# Designing a Minibinder against a Tail Terminator Protein

## The target surface and the starting contacts

The target is a tail terminator protein from a Planctomycetota bacterium, possibly one domain of a longer chain. The binder is a minibinder of 64 residues.

Target sequence: MPTTAEIADAVASELRTGPFDPALDPVRAWLPLYDLGEMVDLHVTIVAAGRTIAPACRGAVQVDHRIEVAVQQKVAVEDPALADPILALAEGIAAHLTGRPLAAAPQAQWTKTEHAPFVAPEHLHELRQITSIIIVTYRTWEPA

Starting binder sequence: DEDSEAARAMLRSFARQAEYYRERGASREQVRALLEIFERFASPLRDSREYRRILERFRELLRR

Modelled complex:
């Protein structure tokens, strides 16, 4: 069974090979960037965010792996025209991963996609950057 | 309780992924890997109608 880190790598691979133009260059990290500072390019960060273990059938547990995808970019002004393309990309990432098996981790099954915060208000107001968070949950099973 | 709720969730998950493979295609290796996990962890449910339905879907995906 893949680890949560291996599932995160599989998510990064799925986005890298996805139907995005220009192609995405997701980076595995421990946490999303807090302050982009002077970086003006798009950043897509993949984080192995956590696990939940629960009972399944007799002799087995289910493991839900939470993978965070953070889409971040600086915006010069509070103008919807500058933010909307970034948010549309985030929506496209969420849609691409929803319901889709991971080619590099076929044992992990998609269960849920959550897109929140859609815009992190702290980052927008204080740092003039869009931070949009997608959490995808993948399920595996293990012996109890 | 655990058997009813968790068991239905497990079977729904495998049914969903089998249907995805049926609609979008999958390699034999992908289908075989998923079937192996299904048989390993869902086998306590093997007498249920839903289990048998899912198993047949996997076998259809493997037939050429």
């Amino acid at each position: 069974m893949p680890t949560t880190a291996e599932i995160a790598d599989a998510v990064a691979s799925e986005l890298r090979t996805g139907p995005f133009d220009p192609a995405l260059d997701p980076v595995r990290a421990w946490l999303p960037l807090y302050d982009l500072g002077e970086m003006v390019d798009l950043h897509v960060t993949i984080v192995a965010a956590g696990r939940t273990i629960a009972p399944a059938c007799r002799g087995a547990v289910q493991v839900d792996h939470r993978i965070e995808v953070a889409v971040q970019q600086k915006v010069a002004v509070e103008d919807p025209a500058l933010a909307d393309p970034i948010l549309a990309l985030a929506e496209g990432i969420a849609a691409h991963l929803t319901g889709r098996p991971l080619a590099a981790a076929p044992q992990a099954q998609w269960t849920k996609t959550e897109h929140a915060p859609f815009v992190a208000p702290e980052h927008l107001h204080e740092l003039r950057q869009i931070t949009s968070i997608i959490i995808v949950t993948y399920r595996t099973w293990e012996p109890a | 309780d655990e058997d009813s709720e968790a068991a239905r969730a497990m079977l729904r998950s495998f049914a969903r992924q089998a249907e995805y493979y049926r609609e979008r295609g999958a390699s034999r290796e992908q289908v075989r890997a998923l079937l192996e996990i299904f048989e390993r962890f869902a086998s306590p449910l093997r007498d249920s109608r839903e289990y048998r339905r899912i198993l047949e879907r996997f076998r259809e995906l493997l037939r050429r």

Every structure and every verdict on binding given here is computed; none has been measured.

The site combines target strands, including Pro55 to Cys57, Gln109 to Thr111 and Arg139 to Pro143, with the loops around Arg100 and Pro106. Binder helix 1 supplies most of the starting contacts. Its Met10, Ser13 and Phe14 pack on target Trp141, Gln17 reaches Gln109, and Tyr20 and Tyr21 lie against Pro101. From helix 2, Ile37 and Phe41 cover target Met1, and the loop residues Pro44 and Leu45 pack on Cys57. This binder is the first template.

## Helix 1 and helix 2 around Trp141

In the model, Phe14→Leu/Gln17→Leu renders the binder far less sticky toward the target. In the template, Phe14 packs on target Gln109 and Trp141, while Gln17 packs on Pro101 and Gln109 and hydrogen-bonds to the backbone of Pro106. The variant has no reliable pose. Leucine's lack of a polar group at position 17 may contribute, since it cannot replace glutamine's hydrogen bond. The template stays.

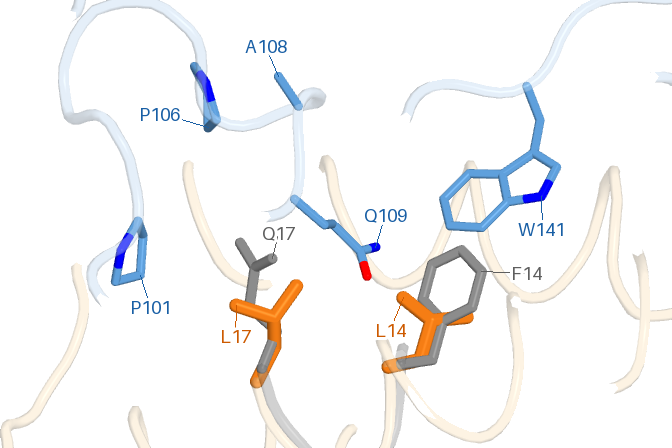
Close-up of Phe14→Leu/Gln17→Leu laid onto the earlier pose, with old side chains gray, new ones orange, and target Pro101, Pro106, Ala108, Gln109 and Trp141 blue. The close-ups each come from a single predicted structure, whose polar contacts are dashed; a bond that most other predictions lack is treated as absent in the text.

Introducing Met10→Ala/Phe41→Tyr into the binder sharply decreases its predicted affinity for the target. Met10 packs on target Cys57 and Trp141; Phe41 packs on Met1, Trp141, Glu142 and Pro143. No trustworthy arrangement emerges for the variant. Alanine is much smaller than methionine and probably gives up contact area, but the two mutations cannot be separated. The template is unchanged.

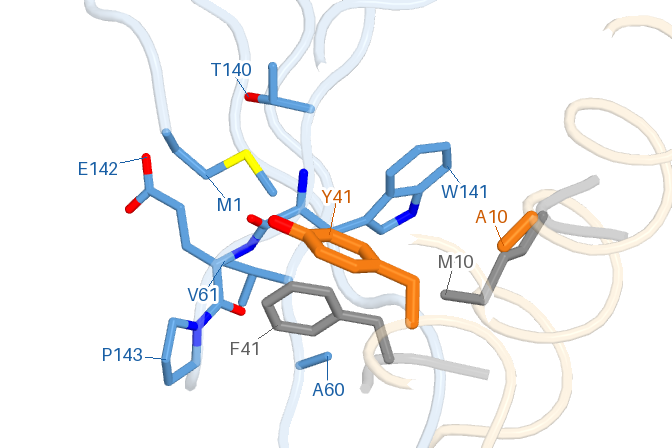
Close-up of Phe41→Tyr/Met10→Ala laid onto the earlier pose, with target Met1, Ala60, Val61, Thr140, Trp141, Glu142 and Pro143.

Next to the template, the Phe14→Trp/Pro44→Arg variant is predicted to bind the target far worse. Phe14 lies against target Gln109 and Trp141, and Pro44 against Cys57. The modelled pose is too uncertain to compare contacts. Tryptophan keeps the aromatic character but is larger, so it may not fit the space phenylalanine fills. This design is also set aside.

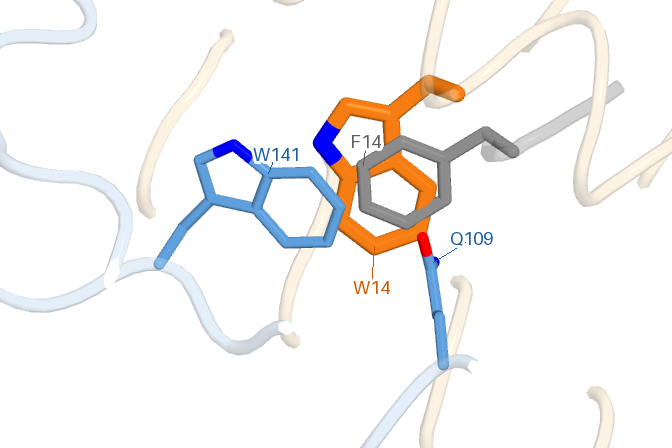
Close-up of Phe14→Trp, with target Gln109 and Trp141.

Were the binder to take on Phe41→Arg/Leu45→Phe, the expected result would be a large loss of binding. Phe41 covers target Met1, Trp141, Glu142 and Pro143, and Leu45 packs on Cys57. The prediction does not settle on a pose. Arginine puts a charge where a nonpolar ring was packed, a likely penalty, although Leu45→Phe may share the blame. The starting binder remains the template.

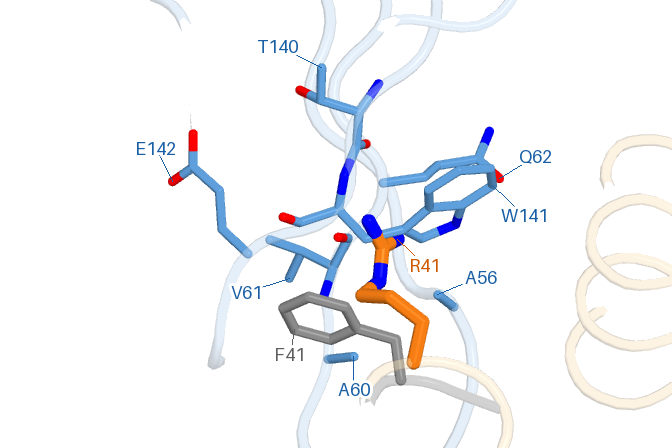
Close-up of Phe41→Arg laid onto the earlier pose, with target Ala56, Ala60, Val61, Gln62, Thr140, Trp141 and Glu142.

## From the Arg58 edge to the Pro106 loop

Under Glu2→Asp/Ala9→Asp/Tyr21→Phe, predicted affinity for the target holds roughly steady. Asp2, like Glu2, only grazes target Arg58. Ala9 has a marginal contact with Arg139, and Asp9 has none that lasts. Phe21 still packs on Pro101, which suggests that the ring matters more there than tyrosine's hydroxyl. Elsewhere, hydrogen bonds from Ser13 to Gln109 and from Tyr20 to Arg100 disappear, while Ala33 and Leu34 gain packing on Pro106 and Gln109. The template is kept.

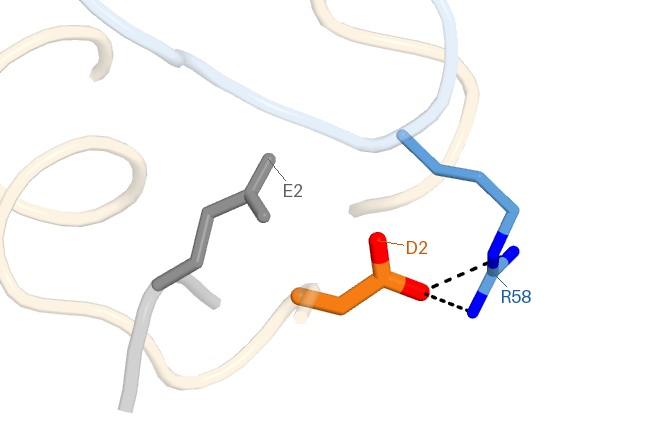
Close-up of Glu2→Asp, with the old binder laid onto the new pose and target Arg58 drawn.

In the model, Glu2→Arg/Phe14→Pro renders the binder far less sticky toward the target. Glu2 makes only a marginal contact with target Arg58, whereas Phe14 packs on Gln109 and Trp141. Again no dependable pose results. Proline lacks the aromatic ring and fits poorly within a helix, so it is a plausible cause, but arginine at position 2 also brings a like charge toward Arg58. Neither mutation is carried forward.

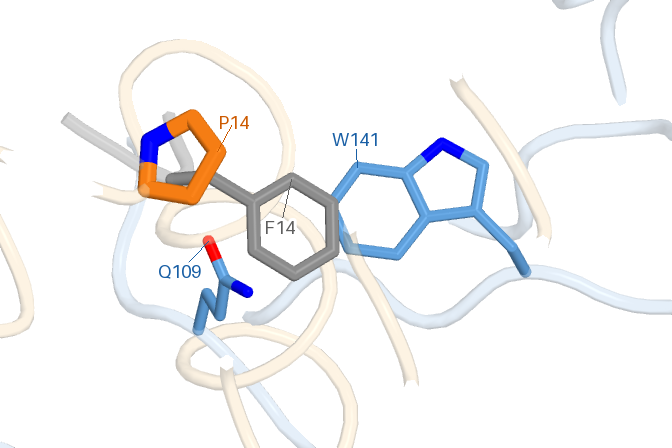
Close-up of Phe14→Pro laid onto the earlier pose, with target Gln109 and Trp141.

Introducing Arg16→Gln/Ala33→Val into the binder increases its predicted affinity for the target. Arg16 packs on target Trp110 and hydrogen-bonds to its backbone; Gln16 has no steady contact. Val33, on helix 2, packs on Pro106 and Gln107, where Ala33 touches nothing consistently. Valine's larger nonpolar side chain may help. There are wider shifts too: Gln17 now hydrogen-bonds to the backbone of Trp110, and Asp1 forms a salt bridge with Arg58. Both mutations enter the new template.

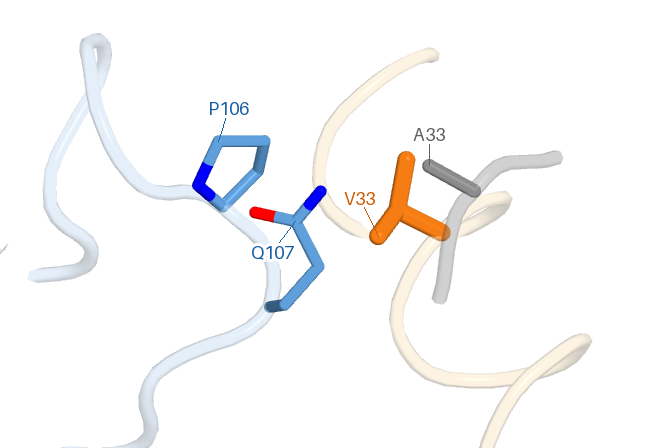
Close-up of Ala33→Val, with target Pro106 and Gln107.

## Helix 2 over Met1 and the ends of helix 1

Next to the template, the Ile37→Pro/Phe41→Tyr variant is predicted to bind the target far worse. Ile37 packs on target Met1, Gln107 and Trp141, but Pro37 keeps only Met1. Tyr41 retains all of Phe41's contacts. Proline tends to disrupt a helix, which may explain part of the loss; the contacts alone do not show how much tyrosine contributes. The template stands.

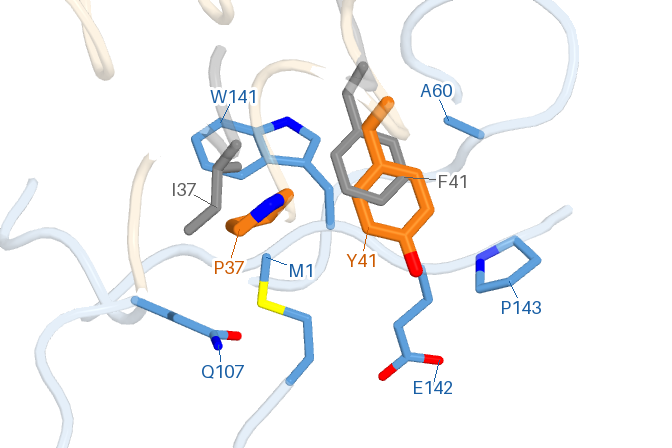
Close-up of Phe41→Tyr/Ile37→Pro, with target Met1, Ala60, Gln107, Trp141, Glu142 and Pro143.

Were the binder to take on Ala6→Trp/Arg24→His, the expected result would be a loss of binding. Trp6 extends the packing on target Ala56 to Pro55. At the other end of helix 1, Arg24 hydrogen-bonds to the backbone of His96 and Thr98 and packs on Gly99 and Arg100, and His24 loses all of this. Histidine's shorter side chain may not reach. Gln17 also loses its contacts with Gln109 and Trp110. This design is not adopted.

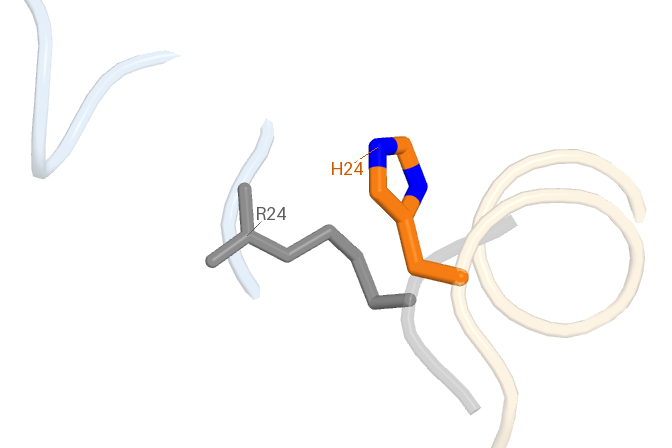
Close-up of Arg24→His, with the old binder laid onto the new pose and no target residue close enough to be drawn.

Under Phe14→Ser/Gln17→Met, predicted affinity for the target goes down steeply. In the template, Phe14 packs on target Trp141, and Gln17 packs on Gln109 and hydrogen-bonds to the backbone of Trp110. The variant's placement is unreliable. Serine is small and polar, so it probably cannot replace phenylalanine's packing, but the effect of methionine is not isolated. The template does not change.

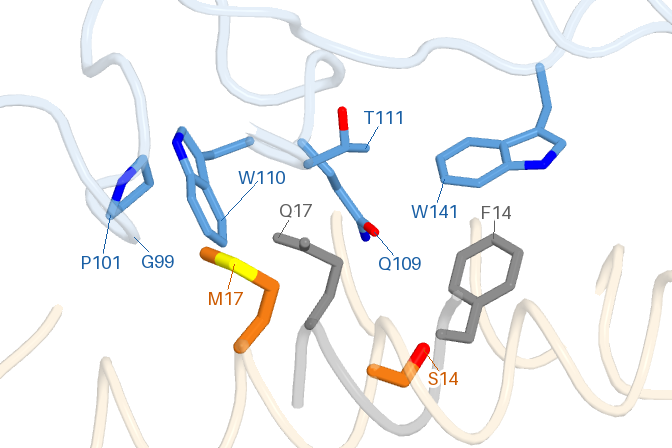
Close-up of Gln17→Met/Phe14→Ser, with target Gly99, Pro101, Gln109, Trp110, Thr111 and Trp141.

## Helix 1 beside Arg139

In the model, Ala6→Pro/Ser13→Thr renders the binder stickier toward the target. Pro6 still packs on target Ala56. Thr13 keeps serine's hydrogen bond to Arg139 and its packing on Trp141, and adds packing on Arg139, plausibly through its extra methyl group. The salt bridge from Asp1 to Arg58 is lost, as is Arg24's packing on Gly99 and Arg100, so the gain is not uniform. The pair forms the new template.

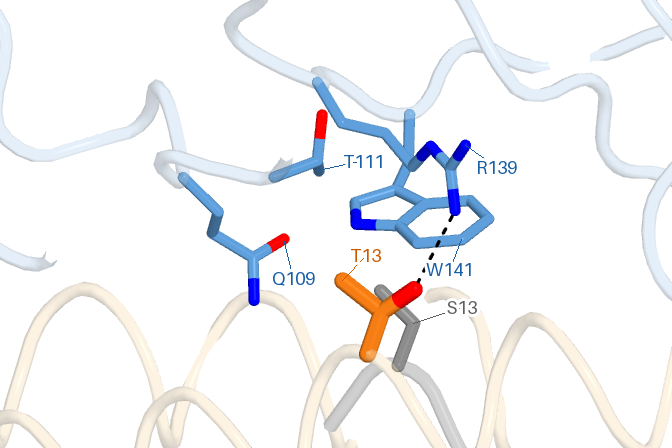
Close-up of Ser13→Thr, with target Gln109, Thr111, Arg139 and Trp141.

Introducing Ala9→Glu/Gln17→Asn/Ile37→Gln into the binder increases its predicted affinity for the target. Glu9 packs on target Arg139 and forms a salt bridge with it, where Ala9 had only a marginal contact. This pairing of opposite charges is a likely contributor. Asn17 preserves both the packing on Gln109 and the hydrogen bond to the backbone of Trp110. Gln37 keeps Gln107 but gives up Met1 and Trp141. All three mutations are carried forward.

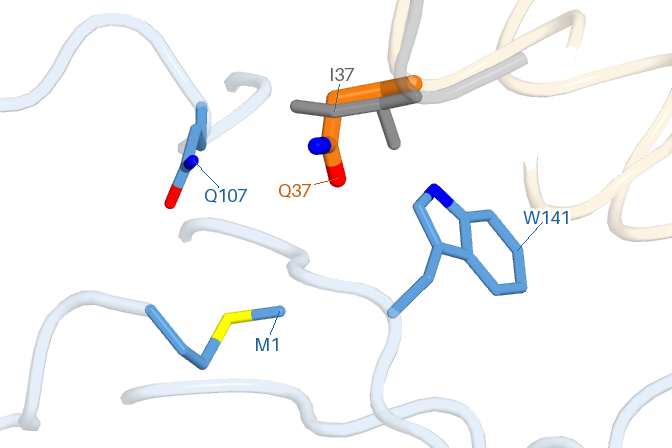
Close-up of Ile37→Gln, with target Met1, Gln107 and Trp141.

## The Pro106 loop, Trp110 and the strand edge

Next to the template, the Gln30→Tyr/Leu34→His/Pro44→Tyr variant is predicted to bind the target far worse. Yet Tyr30 adds packing on target Pro106 and a hydrogen bond to the backbone of Ala108, and His34 gains one to the backbone of Pro106. Tyr44 exchanges Arg58 for Cys57, while Met10 and Leu45 lose their packing on Cys57. These contacts do not account for so large a drop. The template is retained.

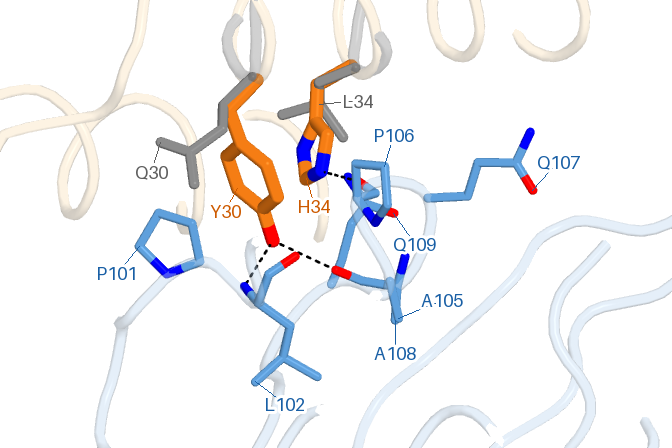
Close-up of Gln30→Tyr/Leu34→His, with target Pro101, Leu102, Ala105, Pro106, Gln107, Ala108 and Gln109.

Were the binder to take on Tyr20→Val/Phe58→Ile, the expected result would be an improvement in binding. Val20 keeps tyrosine's packing on target Gly99 but releases Trp110. Gln16 now packs on Trp110 and hydrogen-bonds to the backbone of Thr111; the smaller valine may leave it room. Residue 58, on helix 3, has no steady target contact before or after, so any contribution from it would be indirect. This design becomes the template.

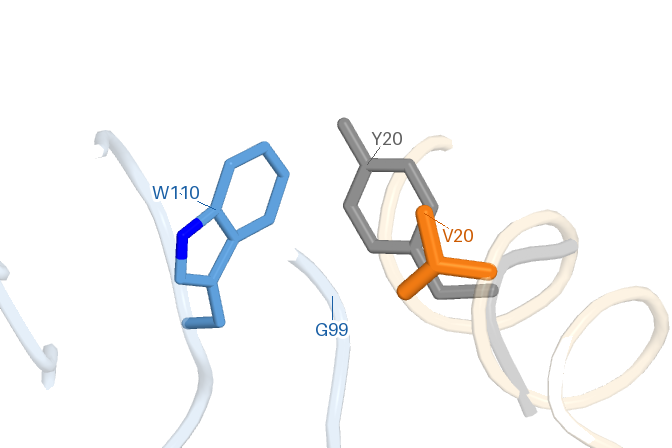
Close-up of Tyr20→Val, with target Gly99 and Trp110.

Under Thr13→Ile/Leu45→Met, predicted affinity for the target goes down sharply. Thr13 hydrogen-bonds to target Arg139 and packs on it, Gln109 and Trp141. Ile13 keeps Trp141 and gains Thr111, but its nonpolar side chain cannot replace the hydrogen bond, a probable cost. Met45 still packs on Cys57. Phe14 also loses Gln109, and Phe41 loses Met1 and Ala60. The template is left as it was.

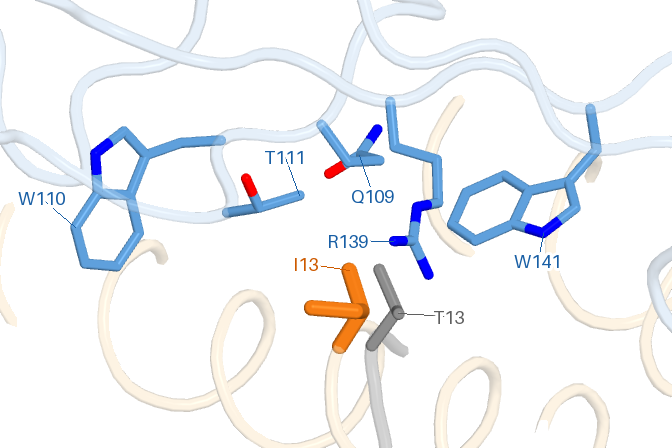
Close-up of Thr13→Ile, with target Gln109, Trp110, Thr111, Arg139 and Trp141.

In the model, Met10→Ile/Tyr21→His/Phe41→His renders the binder less sticky toward the target. Ile10 and His21 keep their predecessors' packing, on Cys57 and Trp141 and on Pro101 respectively. His41 retains only Trp141, losing target Met1, Ala60, Glu142 and Pro143. Its smaller, more polar ring may cover this surface less well. Glu9 also stops packing on Arg139, and Asn17 on Gln109. The mutations are not kept.

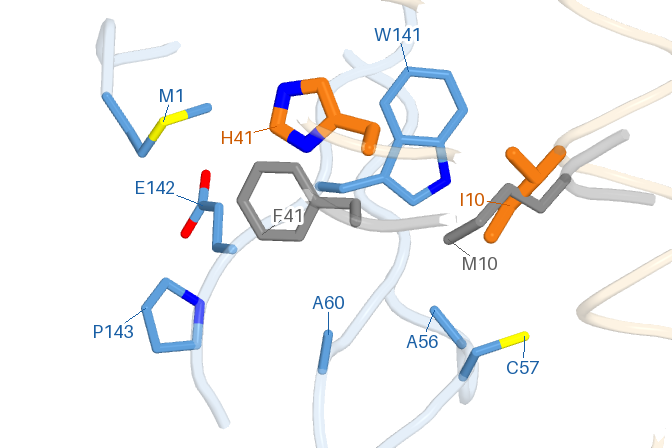
Close-up of Phe41→His/Met10→Ile, with target Met1, Ala56, Cys57, Ala60, Trp141, Glu142 and Pro143.

## The assembled interface

The best design overall is the one that introduced Tyr20→Val/Phe58→Ile, which also carries the seven mutations adopted before it. It is predicted to bind far better than the starting binder.

Final binder sequence: DEDSEPAREMLRTFAQNAEVYRERGASREQVRVLLEQFERFASPLRDSREYRRILERIRELLRR

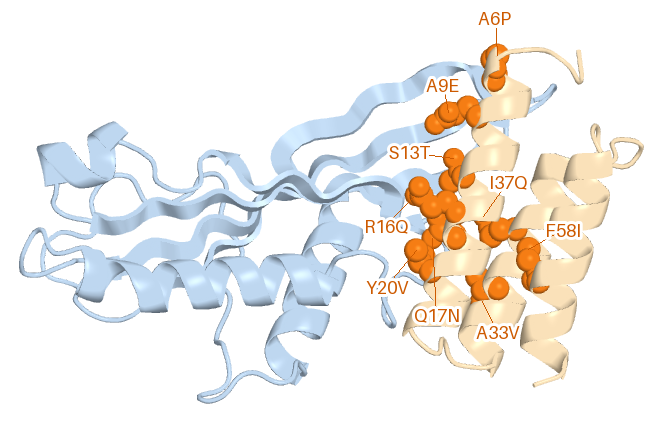
The whole final complex, with the target pale blue, the binder pale orange, and side chains that differ from the start shown as orange spheres.

## What this target wants from a binder

The predictions favor a nonpolar core facing target Trp141. Phenylalanine is the best residue tried at binder positions 14 and 41: every design that replaces either one fares worse, though always with another mutation present. Methionine at position 10 and leucine at position 45 are also favored, with the same reservation.

Around this core, the predictions favor side chains matched to polar partners. Glutamate at position 9 suits target Arg139, and threonine at 13 combines packing with a hydrogen bond. At 17, an amide side chain appears useful: asparagine occurs in a better design, leucine and methionine in far worse ones. Arginine at 24 reaches the backbone of the target's 95 to 98 segment, despite lying near Arg100.

Smaller adjustments also belong to improved designs: valine at 33 against the Pro106 loop, and valine at 20, accompanied by new Gln16 contacts at Trp110. Gln37 is acceptable even with fewer contacts than isoleucine.

The predictions advise against charge at position 41, proline at 14 or 37, and a purely nonpolar residue at 13. They also caution against judging a design by added contacts alone, since the Tyr30/His34/Tyr44 combination gains hydrogen bonds and still fares far worse.